# Editing a minibinder against an ASCH domain

A lone tryptophan sits in a helix at our binding site, with another helix and a loop rich in aspartate and phenylalanine nearby. The target is an ASCH domain-containing protein from Roseateles, possibly just one domain of it, and the binder is a helical minibinder of 66 residues. All structures and binding effects here are computed, not measured.

Target: MRTLSIRQPWAWLIAQGHKTIENRDWSTGYRGEFLIHAGAGIVQRDYREIAAHLDAELGILVPPFTDLDRVPRGGIVGVATLTGIVTESDDPFFQGPFGWKLANATPLHFIAAKGQLGWFDHPRPAALKEAA

Starting binder: MDERKEELKRQLKENKRKSVRLITKYFDEAAKTKDEEKAEEQEKEFEKKYAELQKEKEKIKEELEQ

Predicted starting complex, target first:
Amino acid sequence: MRTLSIRQPWAWLIAQGHKTIENRDWSTGYRGEFLIHAGAGIVQRDYREIAAHLDAELGILVPPFTDLDRVPRGGIVGVATLTGIVTESDDPFFQGPFGWKLANATPLHFIAAKGQLGWFDHPRPAALKEAA
Amino acid sequence: MDERKEELKRQLKENKRKSVRLITKYFDEAAKTKDEEKAEEQEKEFEKKYAELQKEKEKIKEELEQ
Repeated sequence: MRTLSIRQPWAWLIAQGHKTIENRDWSTGYRGEFLIHAGAGIVQRDYREIAAHLDAELGILVPPFTDLDRVPRGGIVGVATLTGIVTESDDPFFQGPFGWKLANATPLHFIAAKGQLGWFDHPRPAALKEAA
Repeated sequence: MDERKEELKRQLKENKRKSVRLITKYFDEAAKTKDEEKAEEQEKEFEKKYAELQKEKEKIKEELEQ
């Protein structure tokens, strides 16, 4: 199943449906479901500052950095659907140049996995239904 | 008059968008920056730009309350 690595807390924001656009400097013809992989590369100071700013600007309450049950790192944390790509948007999370529009985001139980740059494959989690 | 209020609401939305974009950009850069001097420069630039956006936001809010 296609998988994309995203740093916390941004991966949590996507899985919860708070962030419905992902920014990349590359585009893709793929549309459909993909697994959200939470990368390992954020330190507690930066995470805490991001959380404070998101609360101040958007009223979004991000779980504490040490809450590894809700914001784990280094594995699969959710699923979303890539529905479209835009180069302009009023969405607060849009930076560009390519905004990947996301829908139907759902958190999943954590599955430890190594991340990679770009698209990579991971086995379809058993918690997901097969396409009808 | 409703036109002015709707314009101010649009400006407030744009300010919020710019603020969240600045936050996202800075912290993505901070995670990749290992040079201490570069990291300090990036933090000062972020703080300056964020303060400017906050001043703009307060001005828009004041006009909306008239």

Each trial edits the parent sequence, meaning the best binder so far. Target residues are labelled as such, and all others belong to the binder.

## Trial 1: K57R

Q: K57, on the binder's second helix, forms a salt bridge with target E57. Is predicted binding stronger or weaker with K57R?

A: Neither; about equal, so the parent sequence stays. Arginine makes the same bridge, suggesting that either positive side chain serves.

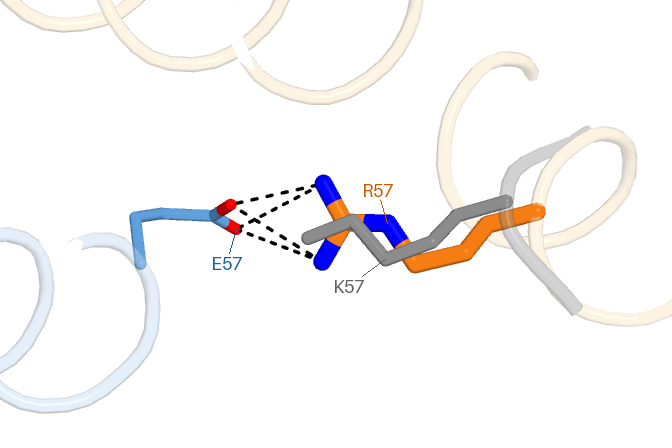
K57R beside target E57, with the old side chain gray, the new one orange and the target blue. Dashes in these pictures mark polar contacts in a single prediction; the description keeps to bonds found in a majority of the models.

## Trial 2: K16R/R21I/F46N

Q: On the first helix, K16 grazes target E57, and R21 lies against target F94, hydrogen-bonding to its backbone. On the second, F46 rests on target H53. Keep or toss K16R/R21I/F46N?

A: Toss; predicted binding worsens. No reliable pose emerges. Isoleucine's side chain cannot hydrogen-bond and asparagine offers less packing surface, but the edits' effects cannot be separated.

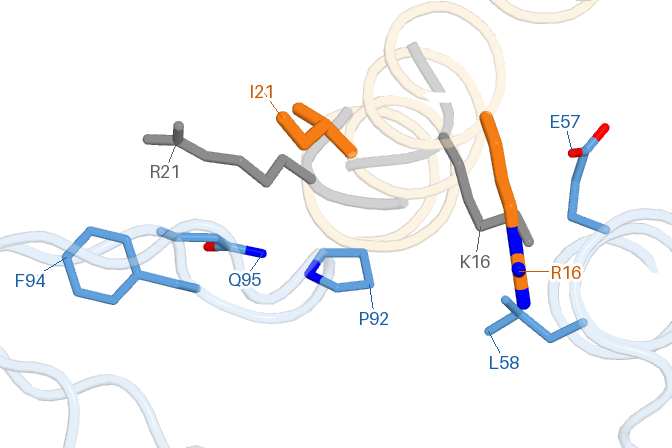
R21I and K16R near target E57, L58 and F94.

## Trial 3: K16L/R21Q/K25P

Q: K16 brushes target E57, R21 bonds to target F94, and K25 just reaches target Q95. Up, down or flat: predicted binding after K16L/R21Q/K25P?

A: Far down, with no trustworthy pose, so the edits are dropped. Proline disrupts helices, making K25P a suspect, though the others may contribute.

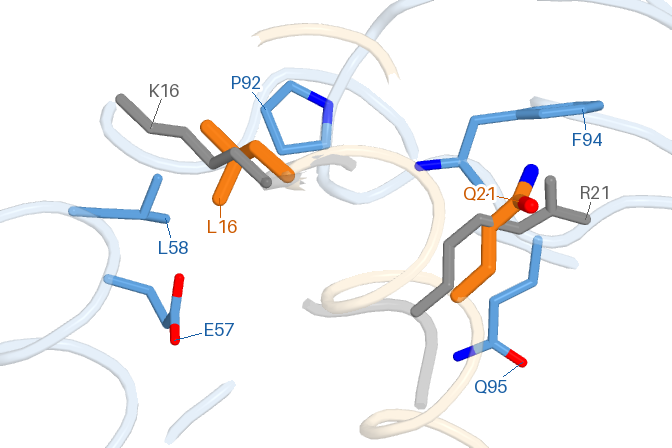
R21Q and K16L, overlaid on the parent's pose, near target E57 and F94.

## Trial 4: I23Q

Q: I23, on the first helix, sits against target H53. After I23Q, is the predicted binding going down?

A: Yes, a long way, and the edit is rejected. The binder can no longer be placed with confidence. The histidine ring probably suits a compact, nonpolar neighbour better than a flexible amide.

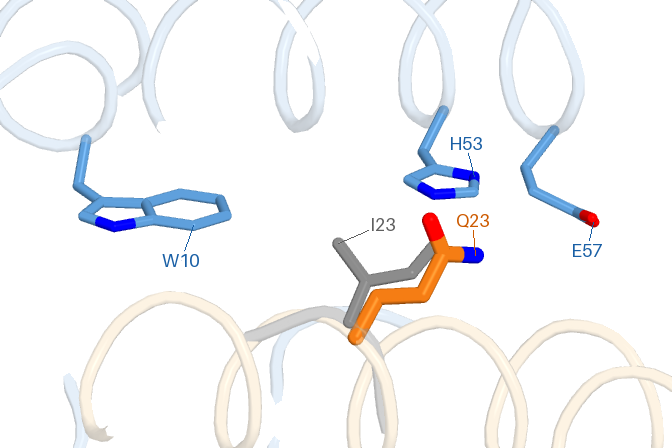
I23Q, overlaid on the parent's pose, near target H53.

## Trial 5: D28E

Q: D28, on the first helix, pairs with the positive charge of target R7. Which word fits predicted binding after D28E: stronger or weaker?

A: Stronger, so D28E enters the parent sequence. The glutamate trades that salt bridge for packing and a hydrogen bond with N23, on a target strand. Its extra methylene presumably supplies the reach, and glutamate also suits helices better.

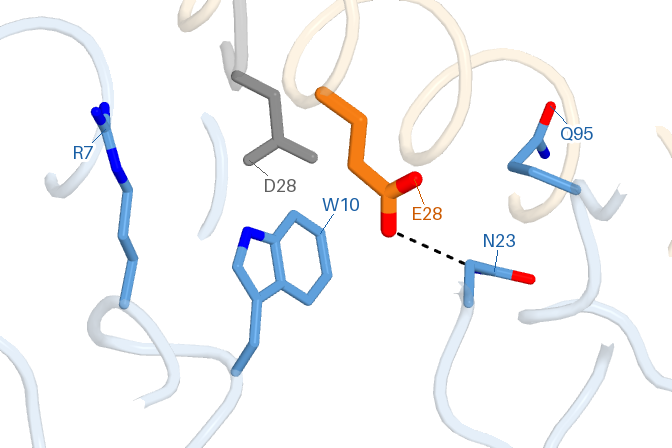
D28E among target R7, W10 and N23.

## Trial 6: Y50R

Q: From the second helix, Y50 lies against target H53 and E57 and hydrogen-bonds to both. Y50R: keep or toss?

A: Toss; predicted binding worsens sharply. Arginine retains only the packing on target H53. F27 also loses that histidine, and E28 its bond to target N23. A positive charge near a glutamate looks attractive, but apparently cannot replace tyrosine's rigid ring and well-placed hydroxyl.

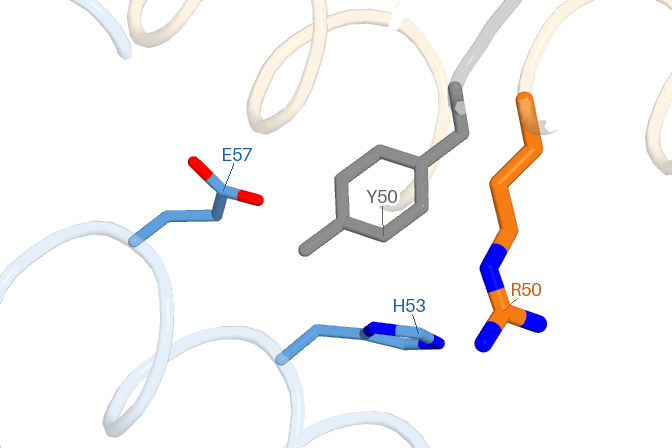
Y50R beside target H53 and E57.

## Trial 7: R21E/A31K/K57R

Q: R21 now bonds to the target loop at S89, P92, F94 and Q95. A31 skims target R7, and K57 pairs with target E57. Does R21E/A31K/K57R send predicted binding up, down or nowhere?

A: Steeply down; the parent sequence stands. E21 makes no lasting contact, K31 grazes target R45, and R57 switches to target D55. The binder shifts, pulling R17, S19 and V20 off target P92, E57 and F93, respectively. Since K57R alone is neutral, suspicion falls on the others, especially the glutamate, which cannot donate bonds to backbone carbonyls.

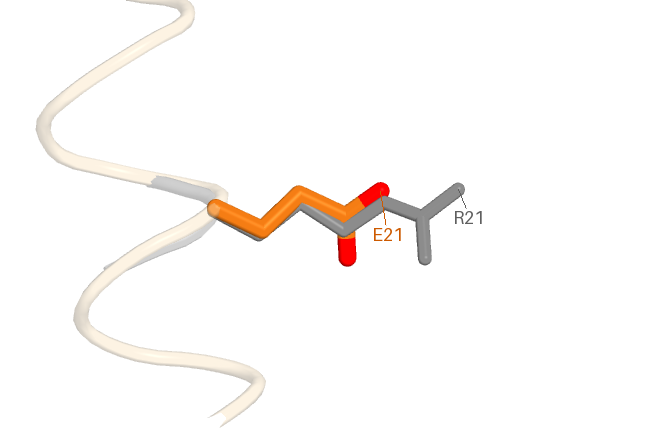
R21E, with the old binder overlaid on the new pose and no target residue close enough to draw.

## Trial 8: I23H/K25L

Q: I23 leans on target H53, and K25 now leans on target Q95. Is binding expected to fall after I23H/K25L?

A: Yes, heavily, so neither edit stays. The pose is uncertain. As with I23Q, a more polar residue at 23 may be responsible, although K25L could share the blame.

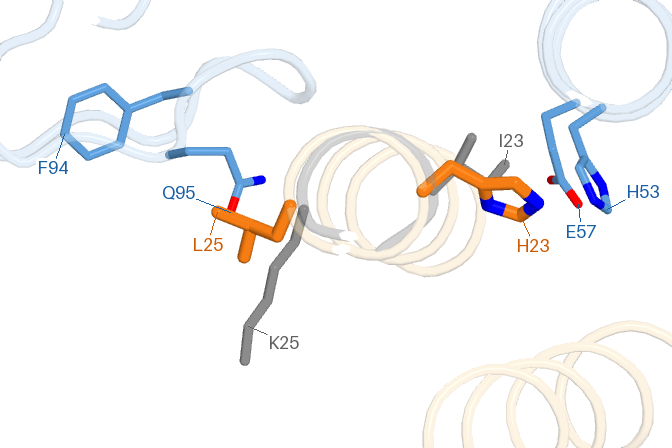
I23H and K25L, overlaid on the parent's pose, near target H53 and Q95.

## Trial 9: K57D

Q: K57 still bridges to target E57. Pick the word for the K57D variant's predicted binding: stronger or weaker?

A: Weaker, and it is discarded. Aspartate puts one negative charge beside another. That repulsion and the lost bridge seem to outweigh new contacts from K16 to target E57's backbone and from A31 to target R7.

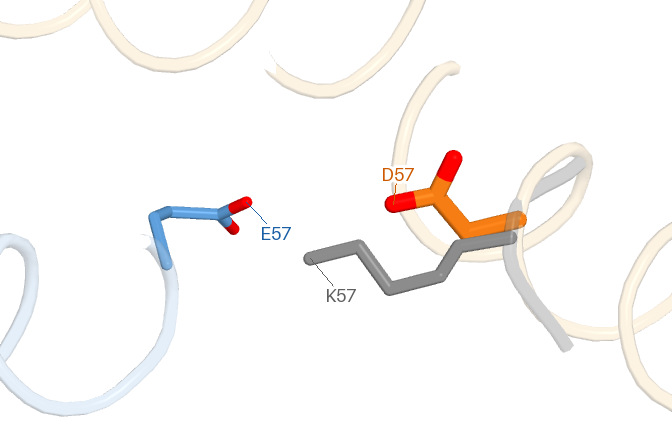
K57D beside target E57.

## Trial 10: K25Y

Q: K25 rests against target Q95. Binding-wise, do we keep or toss K25Y?

A: Toss; computed binding worsens. Tyrosine hardly reaches target Q95, and hydrogen bonds disappear from R21 to target P92, E28 to target N23, and Y50 to target H53. The bulky ring may unsettle the binder's seating.

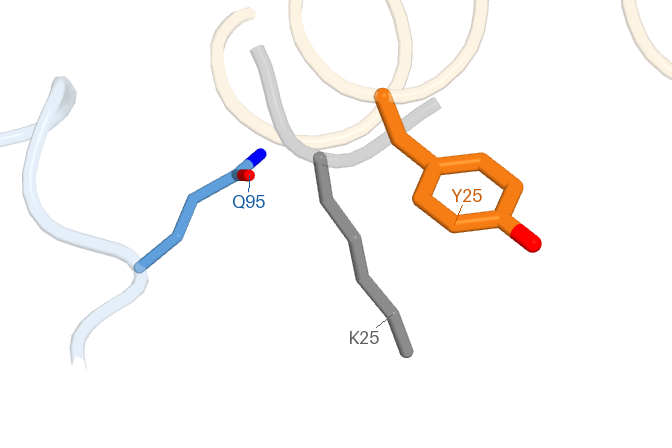
K25Y beside target Q95.

## Trial 11: F27Y/Q54N

Q: F27 nestles against D46, E49, I50 and H53 on a target helix, while Q54 grazes target E57. Up, down or flat: modelled binding after F27Y/Q54N?

A: Up, and both join the parent sequence. Y27 preserves the ring's packing and adds a hydrogen bond to target E49, while N54 remains peripheral. The hydroxyl is a plausible cause, though neither edit is tried alone.

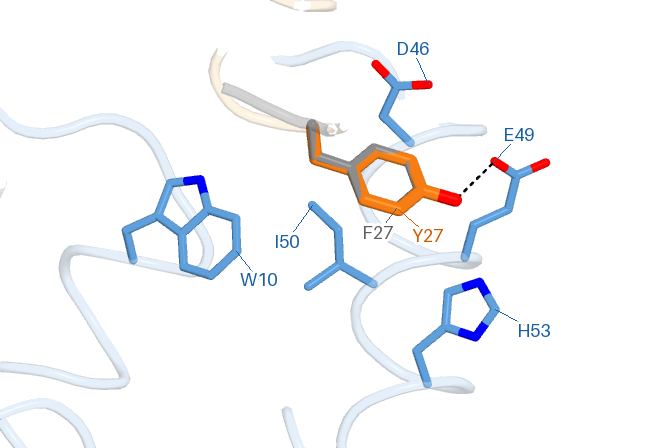
F27Y among target D46, E49, I50 and H53.

## Trial 12: K5R/R17K

Q: K5 has no regular target contact, and R17 lies on target D90 and P92. Does predicted binding go down after K5R/R17K?

A: No, it stays about level, and the parent sequence is retained. R5 stays clear of the target, K17 holds only target P92, and T24 loses target Q95. These contacts seem dispensable here.

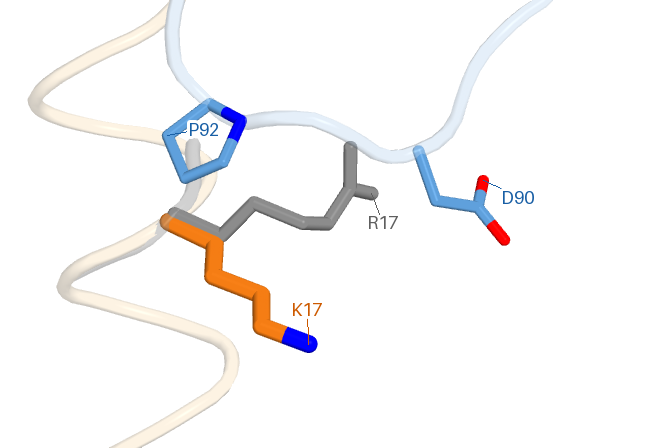
R17K near target D90 and P92.

## Trial 13: K16R/R21N/T24M

Q: K16 skims target E57, R21 bonds along the target loop, and T24 meets target W10 and Q95. Is K16R/R21N/T24M predicted to bind more strongly or more weakly?

A: Much more weakly, so it is set aside. R16 reaches target L58, N21 keeps only its bond to target F94, and M24 adds target F93. E28 swaps target N23 for W10, V20 leaves target E57, and Y50 loses its bond to target H53. These contacts do not single out a culprit.

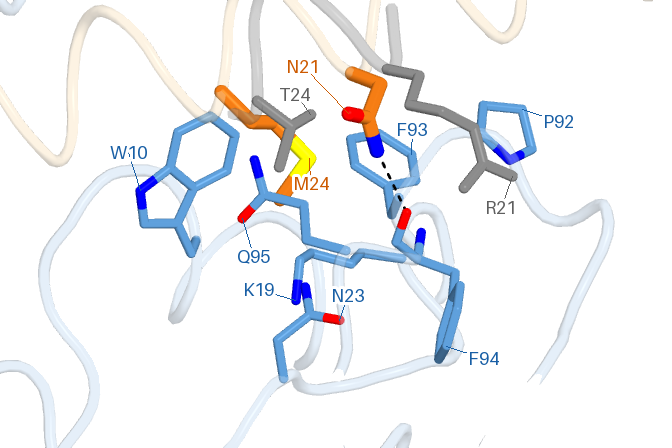
R21N and T24M near target W10, F93, F94 and Q95.

## Trial 14: S19Q/K25R/E28R

Q: S19 touches target E57, K25 touches target Q95, and E28 bonds to target N23. S19Q/K25R/E28R: keep or toss?

A: Toss; predicted binding is far worse, with no dependable pose. Reversing the charge at 28 near target R7 could hurt, as could crowding at 19, but neither is isolated.

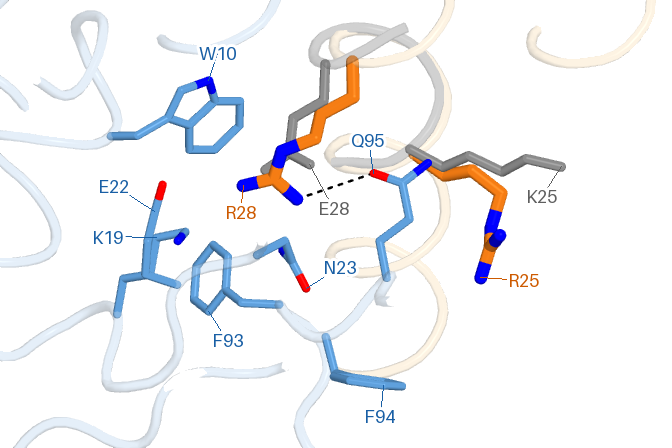
E28R and K25R near target K19, N23 and Q95.

## Trial 15: R17K/T24M/A30K

Q: R17 rests on target D90 and P92, T24 on target W10 and Q95, and A30 just reaches target D46. After R17K/T24M/A30K, is predicted binding up, down or flat?

A: Up; all three enter the parent sequence. K17 forms a salt bridge with target D90, and K30 with target D46, despite the like charge of target R45 nearby. M24 extends its packing to target F93. Together, these gains probably outweigh the links lost from R21 to target P92, K25 to target Q95, and E28 to target N23.

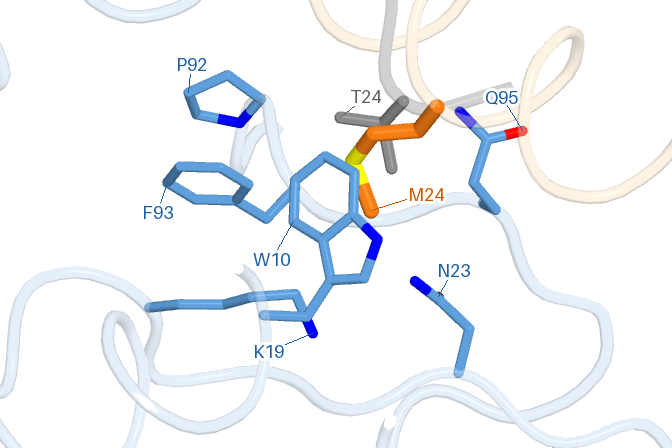
T24M among target W10, F93 and Q95.

## Trial 16: R21N

Q: R21 bonds to the target loop at S89, D91, F94 and Q95. Does R21N bring predicted binding down?

A: No, it stays roughly level, leaving the parent sequence unchanged. Asparagine bonds to the backbone of target P92 and F94 and rests on target Q95. K17 trades its salt bridge for a bond to target S89, and V20 leaves target E57. A neutral donor apparently suffices in this background, which casts some suspicion on K16R in trial 13.

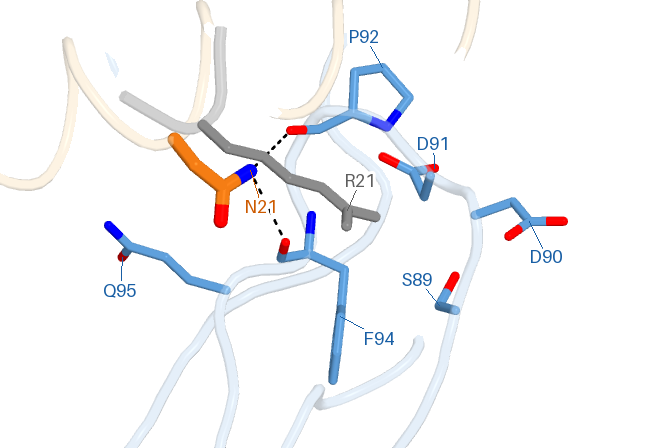
R21N beside target S89, P92, F94 and Q95.

## Trial 17: R21N/K25R

Q: R21 holds the same loop, and K25 now only brushes target Q95. Stronger or weaker predicted binding with R21N/K25R?

A: Neither; about equal, so the parent sequence stays. N21 bonds to target P92, F94 and Q95, K17 moves from target D90 to S89, and V20 again leaves target E57. R25 scarcely meets the target, which may explain why it adds nothing.

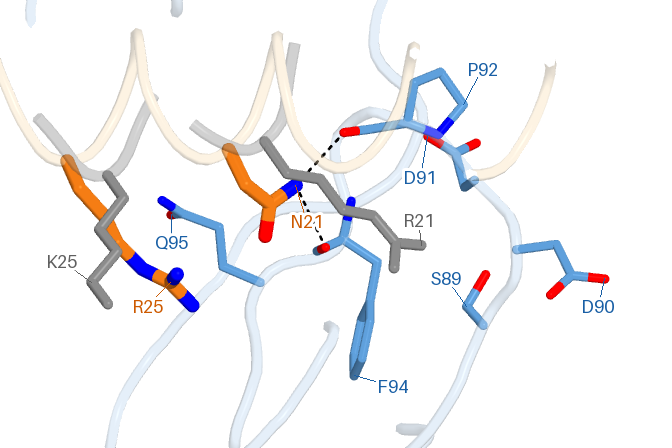
R21N and K25R near target P92, F94 and Q95.

## What this target wants

The best design comes from trial 15 and carries R17K/T24M/F27Y/D28E/A30K/Q54N. It is predicted to bind far better than the start, with a confidently modelled interface.

Final binder: MDERKEELKRQLKENKKKSVRLIMKYYEEKAKTKDEEKAEEQEKEFEKKYAELNKEKEKIKEELEQ

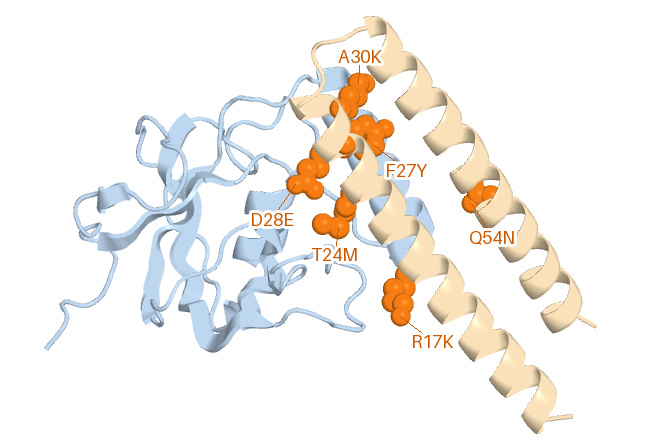
The final complex, with the target pale blue, the binder pale orange and changed side chains as orange spheres.

The predictions favor a nonpolar middle on the first helix: I23 against target H53, M24 against target W10 and F93, and the unedited V20 against target L58, P92 and F93. They favor tyrosines at 27 and 50, packing on the target helix and bonding to its polar side chains. Position 21 suits a hydrogen-bond donor for the loop backbone, either arginine or, in the final background, asparagine.

Around the edge, the favored design sets positive residues at 17, 30 and 57 opposite target D90, D46 and E57, though only 57 is tested alone. Glutamate is preferred to aspartate at 28, even if its bond to target N23 does not last.

The predictions argue against polar residues at 23, arginine at 50, a negative charge at 57 and tyrosine at 25. Proline at 25, glutamate at 21, and arginine at 16 or 28 are also doubtful, but each appears only alongside other edits.